# Varying an antibody Fv against an HxlR-type helix-turn-helix protein

The target is an HTH hxlR-type domain-containing protein from Pseudomonadota: MENKTNDVNMHEEMRRAFNILSGKWKLEIMWLLNQKIYRFGELKKGIPGITQHMLTTKLRELEADGLISRKVYAEVPPRVEYSITAKAKGLEPTMRELTKWWIKHKDTTVINKISVGRPTKQ

The starting Fv: VH: EVQLVQSGAEVKKPGSSVKVSCKASGGGFRYSPTSWVRQAPGQGLEWMGGIYLFLDMTNYAQKFQGRVTITADESTSTAYMELSSLRSEDTAVYYCARGNSPPHPFVSWGQGTLVTVSS VL: NFMLTQPHSVSESPGKTVTISCTRSSGSIRSNDVYWYQQRPGSAPTTVIIRYTNRPSGVPDRFSGSIDSSSNSASLTISGLKTEDEADYYCQSYDSTGIIWVFGGGTKLTVL

This is the structural model for those sequences.
Amino acid sequence: MENKTNDVNMHEEMRRAFNILSGKWKLEIMWLLNQKIYRFGELKKGIPGITQHMLTTKLRELEADGLISRKVYAEVPPRVEYSITAKAKGLEPTMRELTKWWIKHKDTTVINKISVGRPTKQ
Amino acid sequence: EVQLVQSGAEVKKPGSSVKVSCKASGGGFRYSPTSWVRQAPGQGLEWMGGIYLFLDMTNYAQKFQGRVTITADESTSTAYMELSSLRSEDTAVYYCARGNSPPHPFVSWGQGTLVTVSS
Amino acid sequence: NFMLTQPHSVSESPGKTVTISCTRSSGSIRSNDVYWYQQRPGSAPTTVIIRYTNRPSGVPDRFSGSIDSSSNSASLTISGLKTEDEADYYCQSYDSTGIIWVFGGGTKLTVL
């Protein structure tokens, strides 16, 4: 009768939370949207190195996870806006503490600085 | 678009302190670092330190550690740099600078504030 | 800490090309982004290159940046020189933590 998966359920919930936060470009997108409402072209210009395909894919993932809101205004041509959600804004204190912990405890040159880390190749 | 407006020129005596302000417009004040850079007459640019409200962090170049205090008021979008125990070699133009979005520090520059330290 | 070394001055004729070097004393030039600034006499600096090679909006395409890992240096190249390009030019980078920023000593460009 006892649920022997109680500890596993906790680990699975933590893993689900980390999976929402992980993924290339997602932090960059949420960072911009935390500041204001953006249109697609503005987001693409604000994230050097992102392709249109990658931005589209990541925006859909973020929307599906409830981290951003997408609004389509029926104009000619249609206007599409992206904004951060309250669910995502609730992450700010957590991201601040995680970043501060990393800065305090790292002892190598591997800090991914203020600038967005881009592989310099090809 | 971020614009930075600094307080006016000041004349100070050695041993005193100066506090320069930098008011930002255009939003995002909390989410971009604000840096202070000085330039003595005929000399190059020198980074003094910066403040990043999102991380609750303030950092100083080692040369200025102990004499410089950088603060900010989020409600007015204004950063401040206070330099104490002034010497004649602190005579310089003091600039504030900000990036667009993190993490780029220096896309917009204030007009500069001349601080003259003379006896 | 590290230093960024630039030539004190360079000069060249209008229409020609000039290259300004920025050599890092320790740590790899490739590990920490390089920025370039232009400062005309009596004016605040303006940004002409971000992250080694990228131009902010409004910067002419005759400004370009590059790196050379073998000499541990970055370079700013200005082609088709104009008299308005006469200015001081500074490179900038950060330390391994990304917290501490350092400027090069500056290069005075004279267009004759």

Binder residues carry HC (heavy chain) or LC (light chain), numbered sequentially along each chain; all others belong to the target. The site is mostly helical. HC Tyr31 and HC Phe54 lie against Trp31 and Glu92, HC Leu55 meets Arg96 and Thr99, and HC Met57 and LC Ile99 share target Ile103.

None of these binders has been made or assayed; all structures and binding effects are predictions. Each trial edits the baseline, the best design so far.

## 1. HC R30N + LC S96G

Predicted binding is essentially unchanged. HC Arg30 pairs with Glu92 but also sits near the positive Arg96. Asparagine gives up both attraction and repulsion, which may cancel, while LC Gly96 only grazes Lys106. The start remains the baseline.

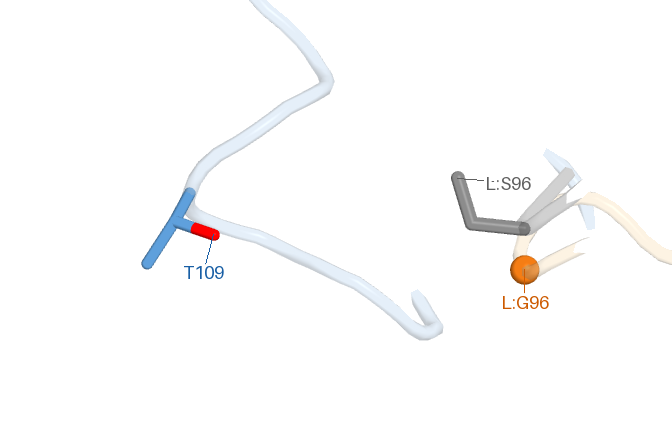
LC S96G with Thr109, showing the old side chain in gray, the new in orange and the target in blue. These views use one predicted model apiece and draw its polar contacts as dashes; the text counts only contacts that most of the models share.

## 2. HC F54V + LC T97Y + LC I99T

This variant is predicted to bind far more weakly. It removes the ring lying against Trp31 and Glu92, makes a hydrophobic partner of target Ile103 polar, and adds bulk near Lys106. Lost packing is plausible, but the complex cannot be modelled reliably.

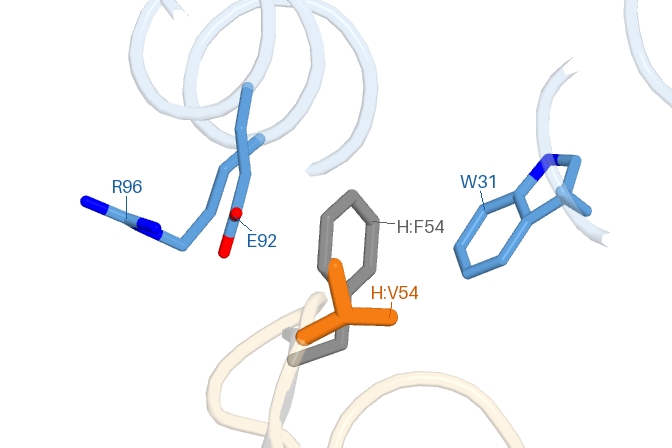
HC F54V with Trp31, Glu92 and Arg96.

## 3. HC Y31L + HC F54Y + LC Y35R

The modelled interface deteriorates. Both aromatics beside Trp31 change, and leucine cannot supply HC Tyr31's hydrogen bond to Glu92. LC Tyr35 has no stable contact to lose. With the variant's placement uncertain, the cause stays open.

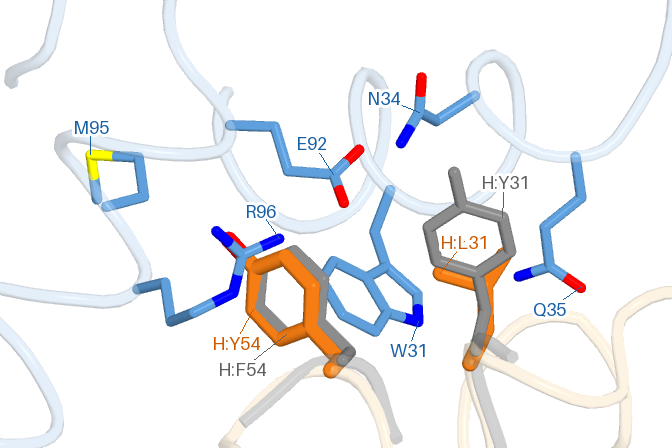
HC F54Y + HC Y31L, overlaid on the baseline pose, with Trp31, Gln35, Glu92 and Arg96.

## 4. HC L55I + HC S101E

Predicted binding holds about level. HC Ile55 keeps Thr99 and exchanges Arg96 for Lys100, while HC Glu101 merely brushes Trp31 and Gly46. It looks like an even trade, and neither edit is kept.

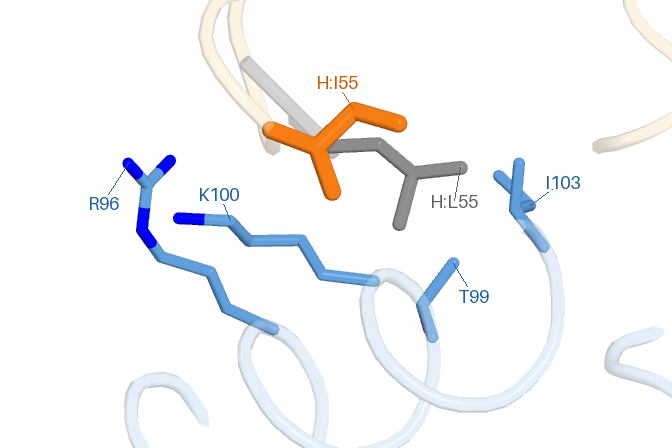
HC L55I with target Arg96, Thr99, Lys100 and Ile103.

## 5. HC F54W + LC N54V

The Fv is predicted to bind more tightly, and both edits enter the baseline. HC Trp54 retains phenylalanine's packing and the backbone hydrogen bond to Arg96, while its larger ring spreads onto Met95, Arg96 and Thr99. It also hydrogen-bonds to Glu92, as an indole NH can and a phenyl ring cannot.

LC Val54 gives Pro48, in a target loop, a nonpolar partner where asparagine makes no lasting contact. Either edit could account for the gain, which comes despite a shifted pose that breaks the HC Arg30 salt bridge.

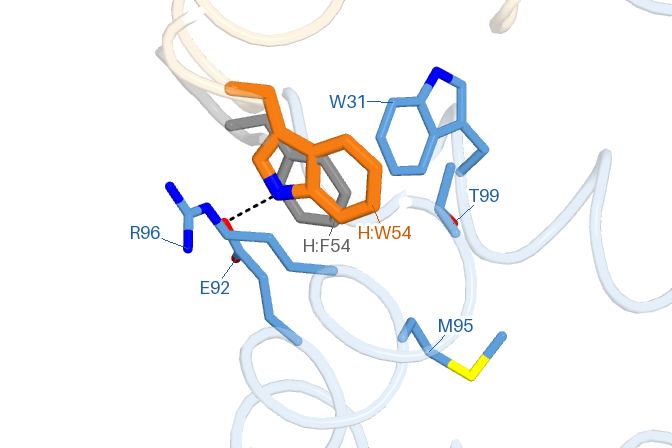
HC F54W with Trp31, Glu92, Met95, Arg96 and Thr99.

## 6. HC N59T + LC I99W

Weaker binding is predicted. LC Trp99 leaves target Ile103 for Val116, and LC Ser96 loses its hydrogen bond to Asp107 as the binder moves. HC 59 stays out of steady contact, so the likelier problem is an indole too bulky for isoleucine's place.

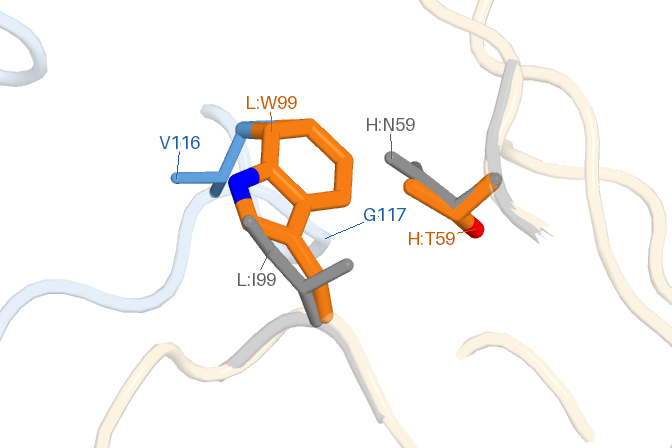
LC I99W + HC N59T with Val116 and Gly117, the baseline binder overlaid on the new pose.

## 7. HC M57R + HC T58L + HC S101R

Here the modelled interface deteriorates. HC Arg57 gives up most of methionine's packing against target Ile103, a hydrophobic surface probably ill suited to a charge. The other two new residues find no stable partner, and a new salt bridge from HC Asp56 to Lys100 does not compensate.

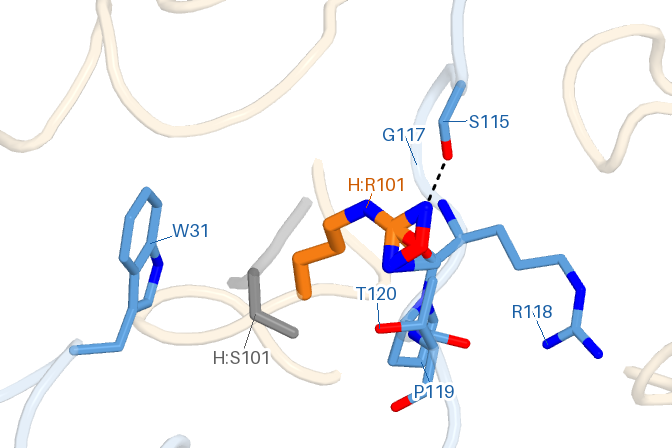
HC S101R with Trp31 and the target segment from Ser115 to Thr120.

## 8. HC G28E + HC Y31N + LC I99E

This combination is predicted to bind more weakly. HC Asn31 still meets Trp31 but loses tyrosine's contacts with Gln35 and Glu92, and LC Glu99 abandons target Ile103. Those losses appear to outweigh several gains, including HC Glu28 against Gln35.

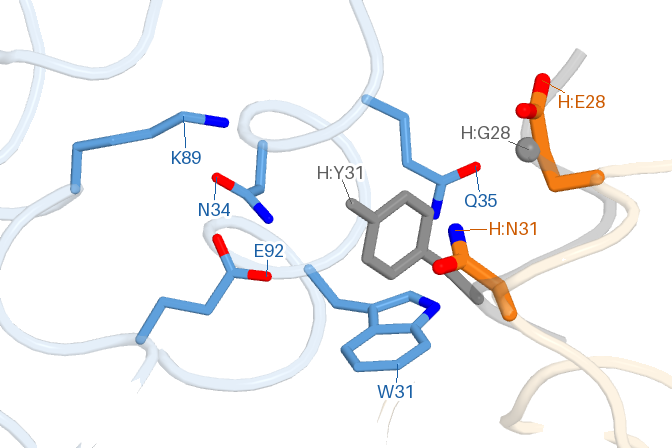
HC Y31N + HC G28E with Trp31, Asn34, Gln35 and Glu92.

## 9. HC S101P + HC P103I + LC D33P

The modelled interface improves, and all three edits carry forward. HC Pro101 rests against Trp31, which serine only skims. HC Ile103 reaches Glu28 and Leu32 from a previously unengaged position, and HC Pro102 picks up Glu28 too. Broader nonpolar packing by CDR-H3 is the natural reading, although LC Pro33, without steady contact, could act indirectly.

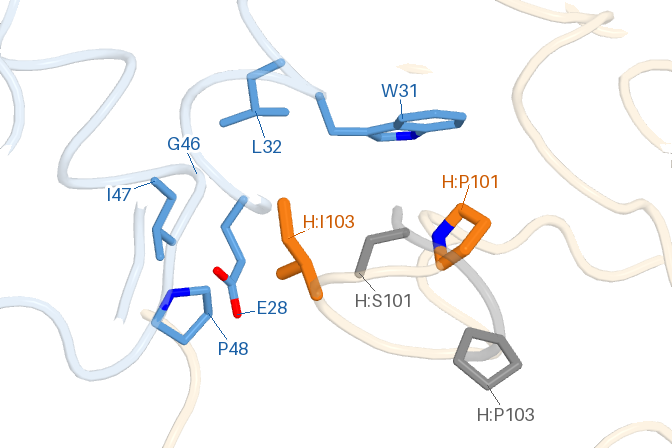
HC P103I + HC S101P with Glu28, Trp31 and Leu32, the earlier binder overlaid on the new pose.

## 10. HC G28H + HC S32F + LC G27S

Predicted binding weakens. Both new HC rings settle against Gln35, which their small predecessors hardly reach, and LC 27 remains unengaged. The contacts do not explain the loss.

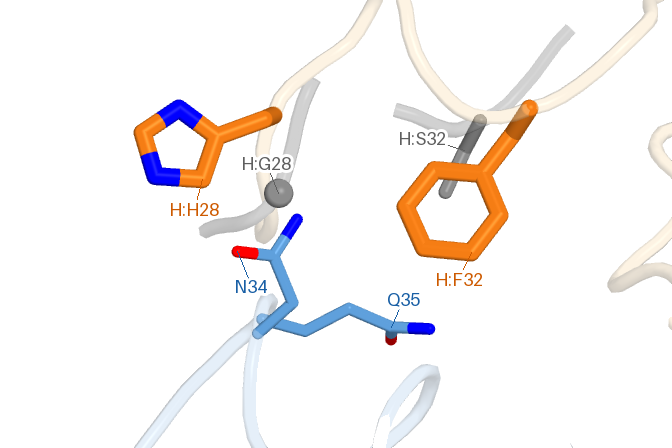
HC G28H + HC S32F with Asn34 and Gln35.

## 11. HC Y31K + HC N100T + HC I103Y

The modelled interface deteriorates sharply. HC Lys31 forms a salt bridge with Glu92 but loses the ring's packing there and on Gln35. HC Thr100 drops asparagine's hydrogen bond to Trp31, and HC Tyr103 leaves Leu32 for the Gly46–Pro48 loop. A complementary charge may be a poor substitute for tyrosine, though any of these edits could contribute.

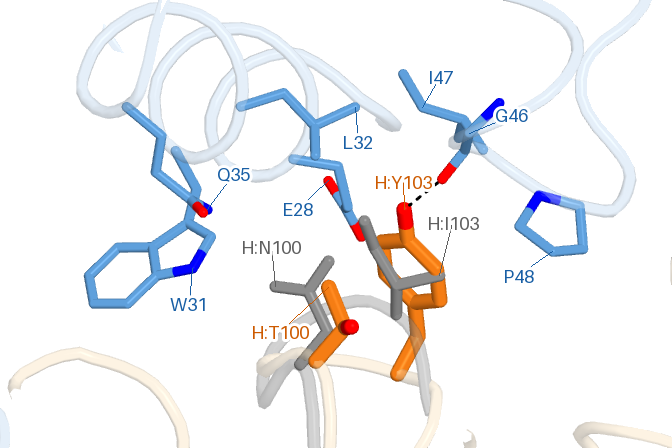
HC I103Y + HC N100T with Glu28, Trp31, Leu32 and Gly46–Pro48.

## 12. HC Y52F + HC G99P + LC W101R

The variant is predicted to bind more tightly and becomes the baseline. Without its hydroxyl, the HC 52 ring goes from grazing Trp31 to packing against it. Neither other position engages the target before or after, yet CDR-H3 resettles: HC Pro102 trades Trp31 for Leu32, HC Ile103 trades Glu28 for Gly46 and Pro48, and HC Asn100 loses its hydrogen bond. The benefit could lie in the aromatic contact, the loop's placement or both.

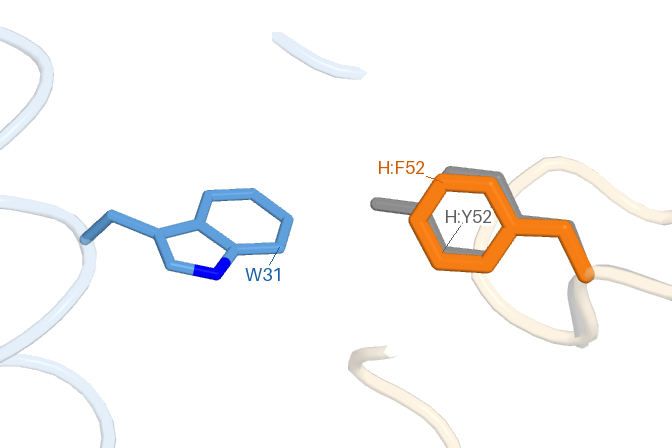
HC Y52F with Trp31.

## 13. HC D56K + HC P102A + LC S57T

Much weaker binding is predicted. HC Ala102 keeps none of proline's packing against Glu28, Leu32 and Ile47, and HC Lys56 puts a positive charge beside Arg96. In the shifted pose, HC Tyr31 also lets go of Glu92, and HC Met57 of target Ile103. Lost packing and repulsion probably both matter; LC 57 forfeits only a glancing contact with Lys45.

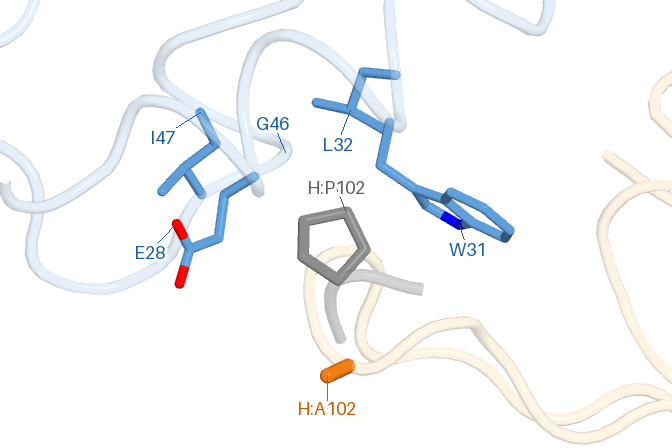
HC P102A with Glu28, Trp31, Leu32 and Ile47.

## 14. HC L55I + LC S96I + LC I99V

This Fv is predicted to bind more weakly. HC Ile55 keeps Thr99 and adds Lys100, and LC Ile96, like serine, makes only faint contacts. LC Val99, one carbon shorter than isoleucine, no longer holds target Ile103. Since HC L55I appears tolerated in trial 4, that shortening is the leading suspect.

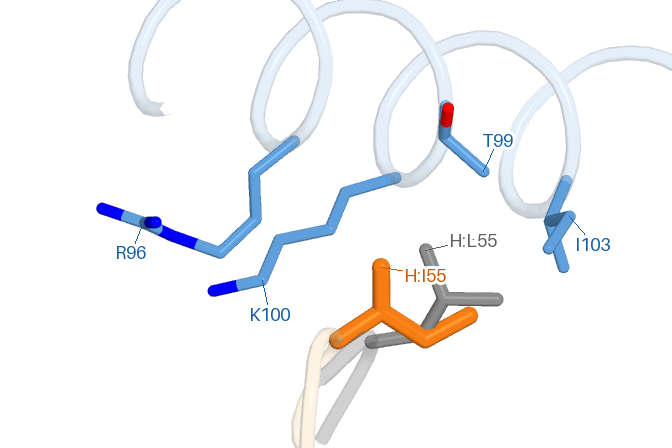
HC L55I with target Arg96, Thr99, Lys100 and Ile103.

## 15. HC Y31R + HC W54D + HC L55Y

The modelled interface deteriorates severely. HC Asp54 gains a salt bridge to Arg96 but sacrifices the indole's broad packing and brings a negative charge near Glu92. HC Arg31 keeps only Trp31, while HC Tyr55 adds Arg96 to its Thr99 contact. Stripping two aromatics from Trp31 and Glu92 probably dominates.

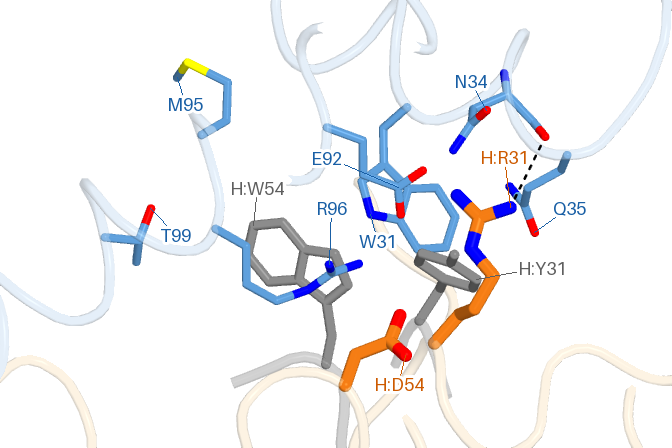
HC W54D + HC Y31R with Trp31, Gln35, Glu92, Met95 and Arg96.

## The final design and what the target wants

The best design comes from trial 12, carries the edits of trials 5, 9 and 12, and is predicted to bind far more tightly than the start: VH: EVQLVQSGAEVKKPGSSVKVSCKASGGGFRYSPTSWVRQAPGQGLEWMGGIFLWLDMTNYAQKFQGRVTITADESTSTAYMELSSLRSEDTAVYYCARPNPPIHPFVSWGQGTLVTVSS VL: NFMLTQPHSVSESPGKTVTISCTRSSGSIRSNPVYWYQQRPGSAPTTVIIRYTVRPSGVPDRFSGSIDSSSNSASLTISGLKTEDEADYYCQSYDSTGIIRVFGGGTKLTVL

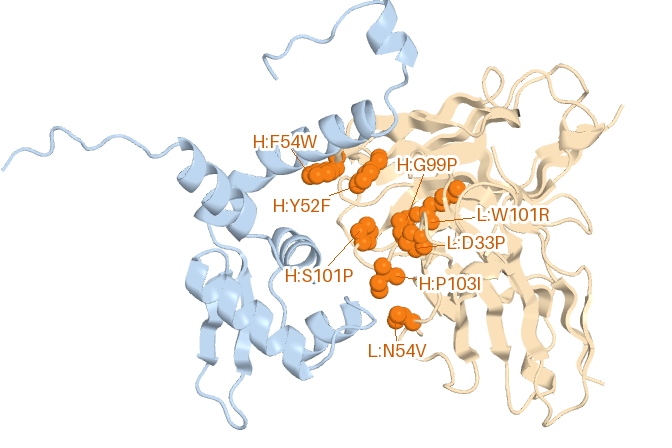
The final complex, target in pale blue and binder in pale orange, with side chains that differ from the start as orange spheres.

The predictions favor aromatics around Trp31: tyrosine at HC 31 and tryptophan at HC 54, both also hydrogen-bonding to Glu92, plus phenylalanine at HC 52. They favor a nonpolar Pro-Pro-Ile at HC 101–103, spanning Trp31, Glu28, Leu32 and the Gly46–Pro48 loop. LC Ile50 and LC Val54 also cover Pro48, whose backbone hydrogen-bonds to LC Arg51. Elsewhere they favor aliphatic partners: leucine at HC 55 for Thr99, and HC Met57 with LC Ile99 for target Ile103.

They disfavor trading these packing residues for charges, even when a salt bridge results, as well as shrinking HC Pro102, resizing LC Ile99 or placing lysine beside Arg96. Because every trial combines edits, each positional preference remains an inference.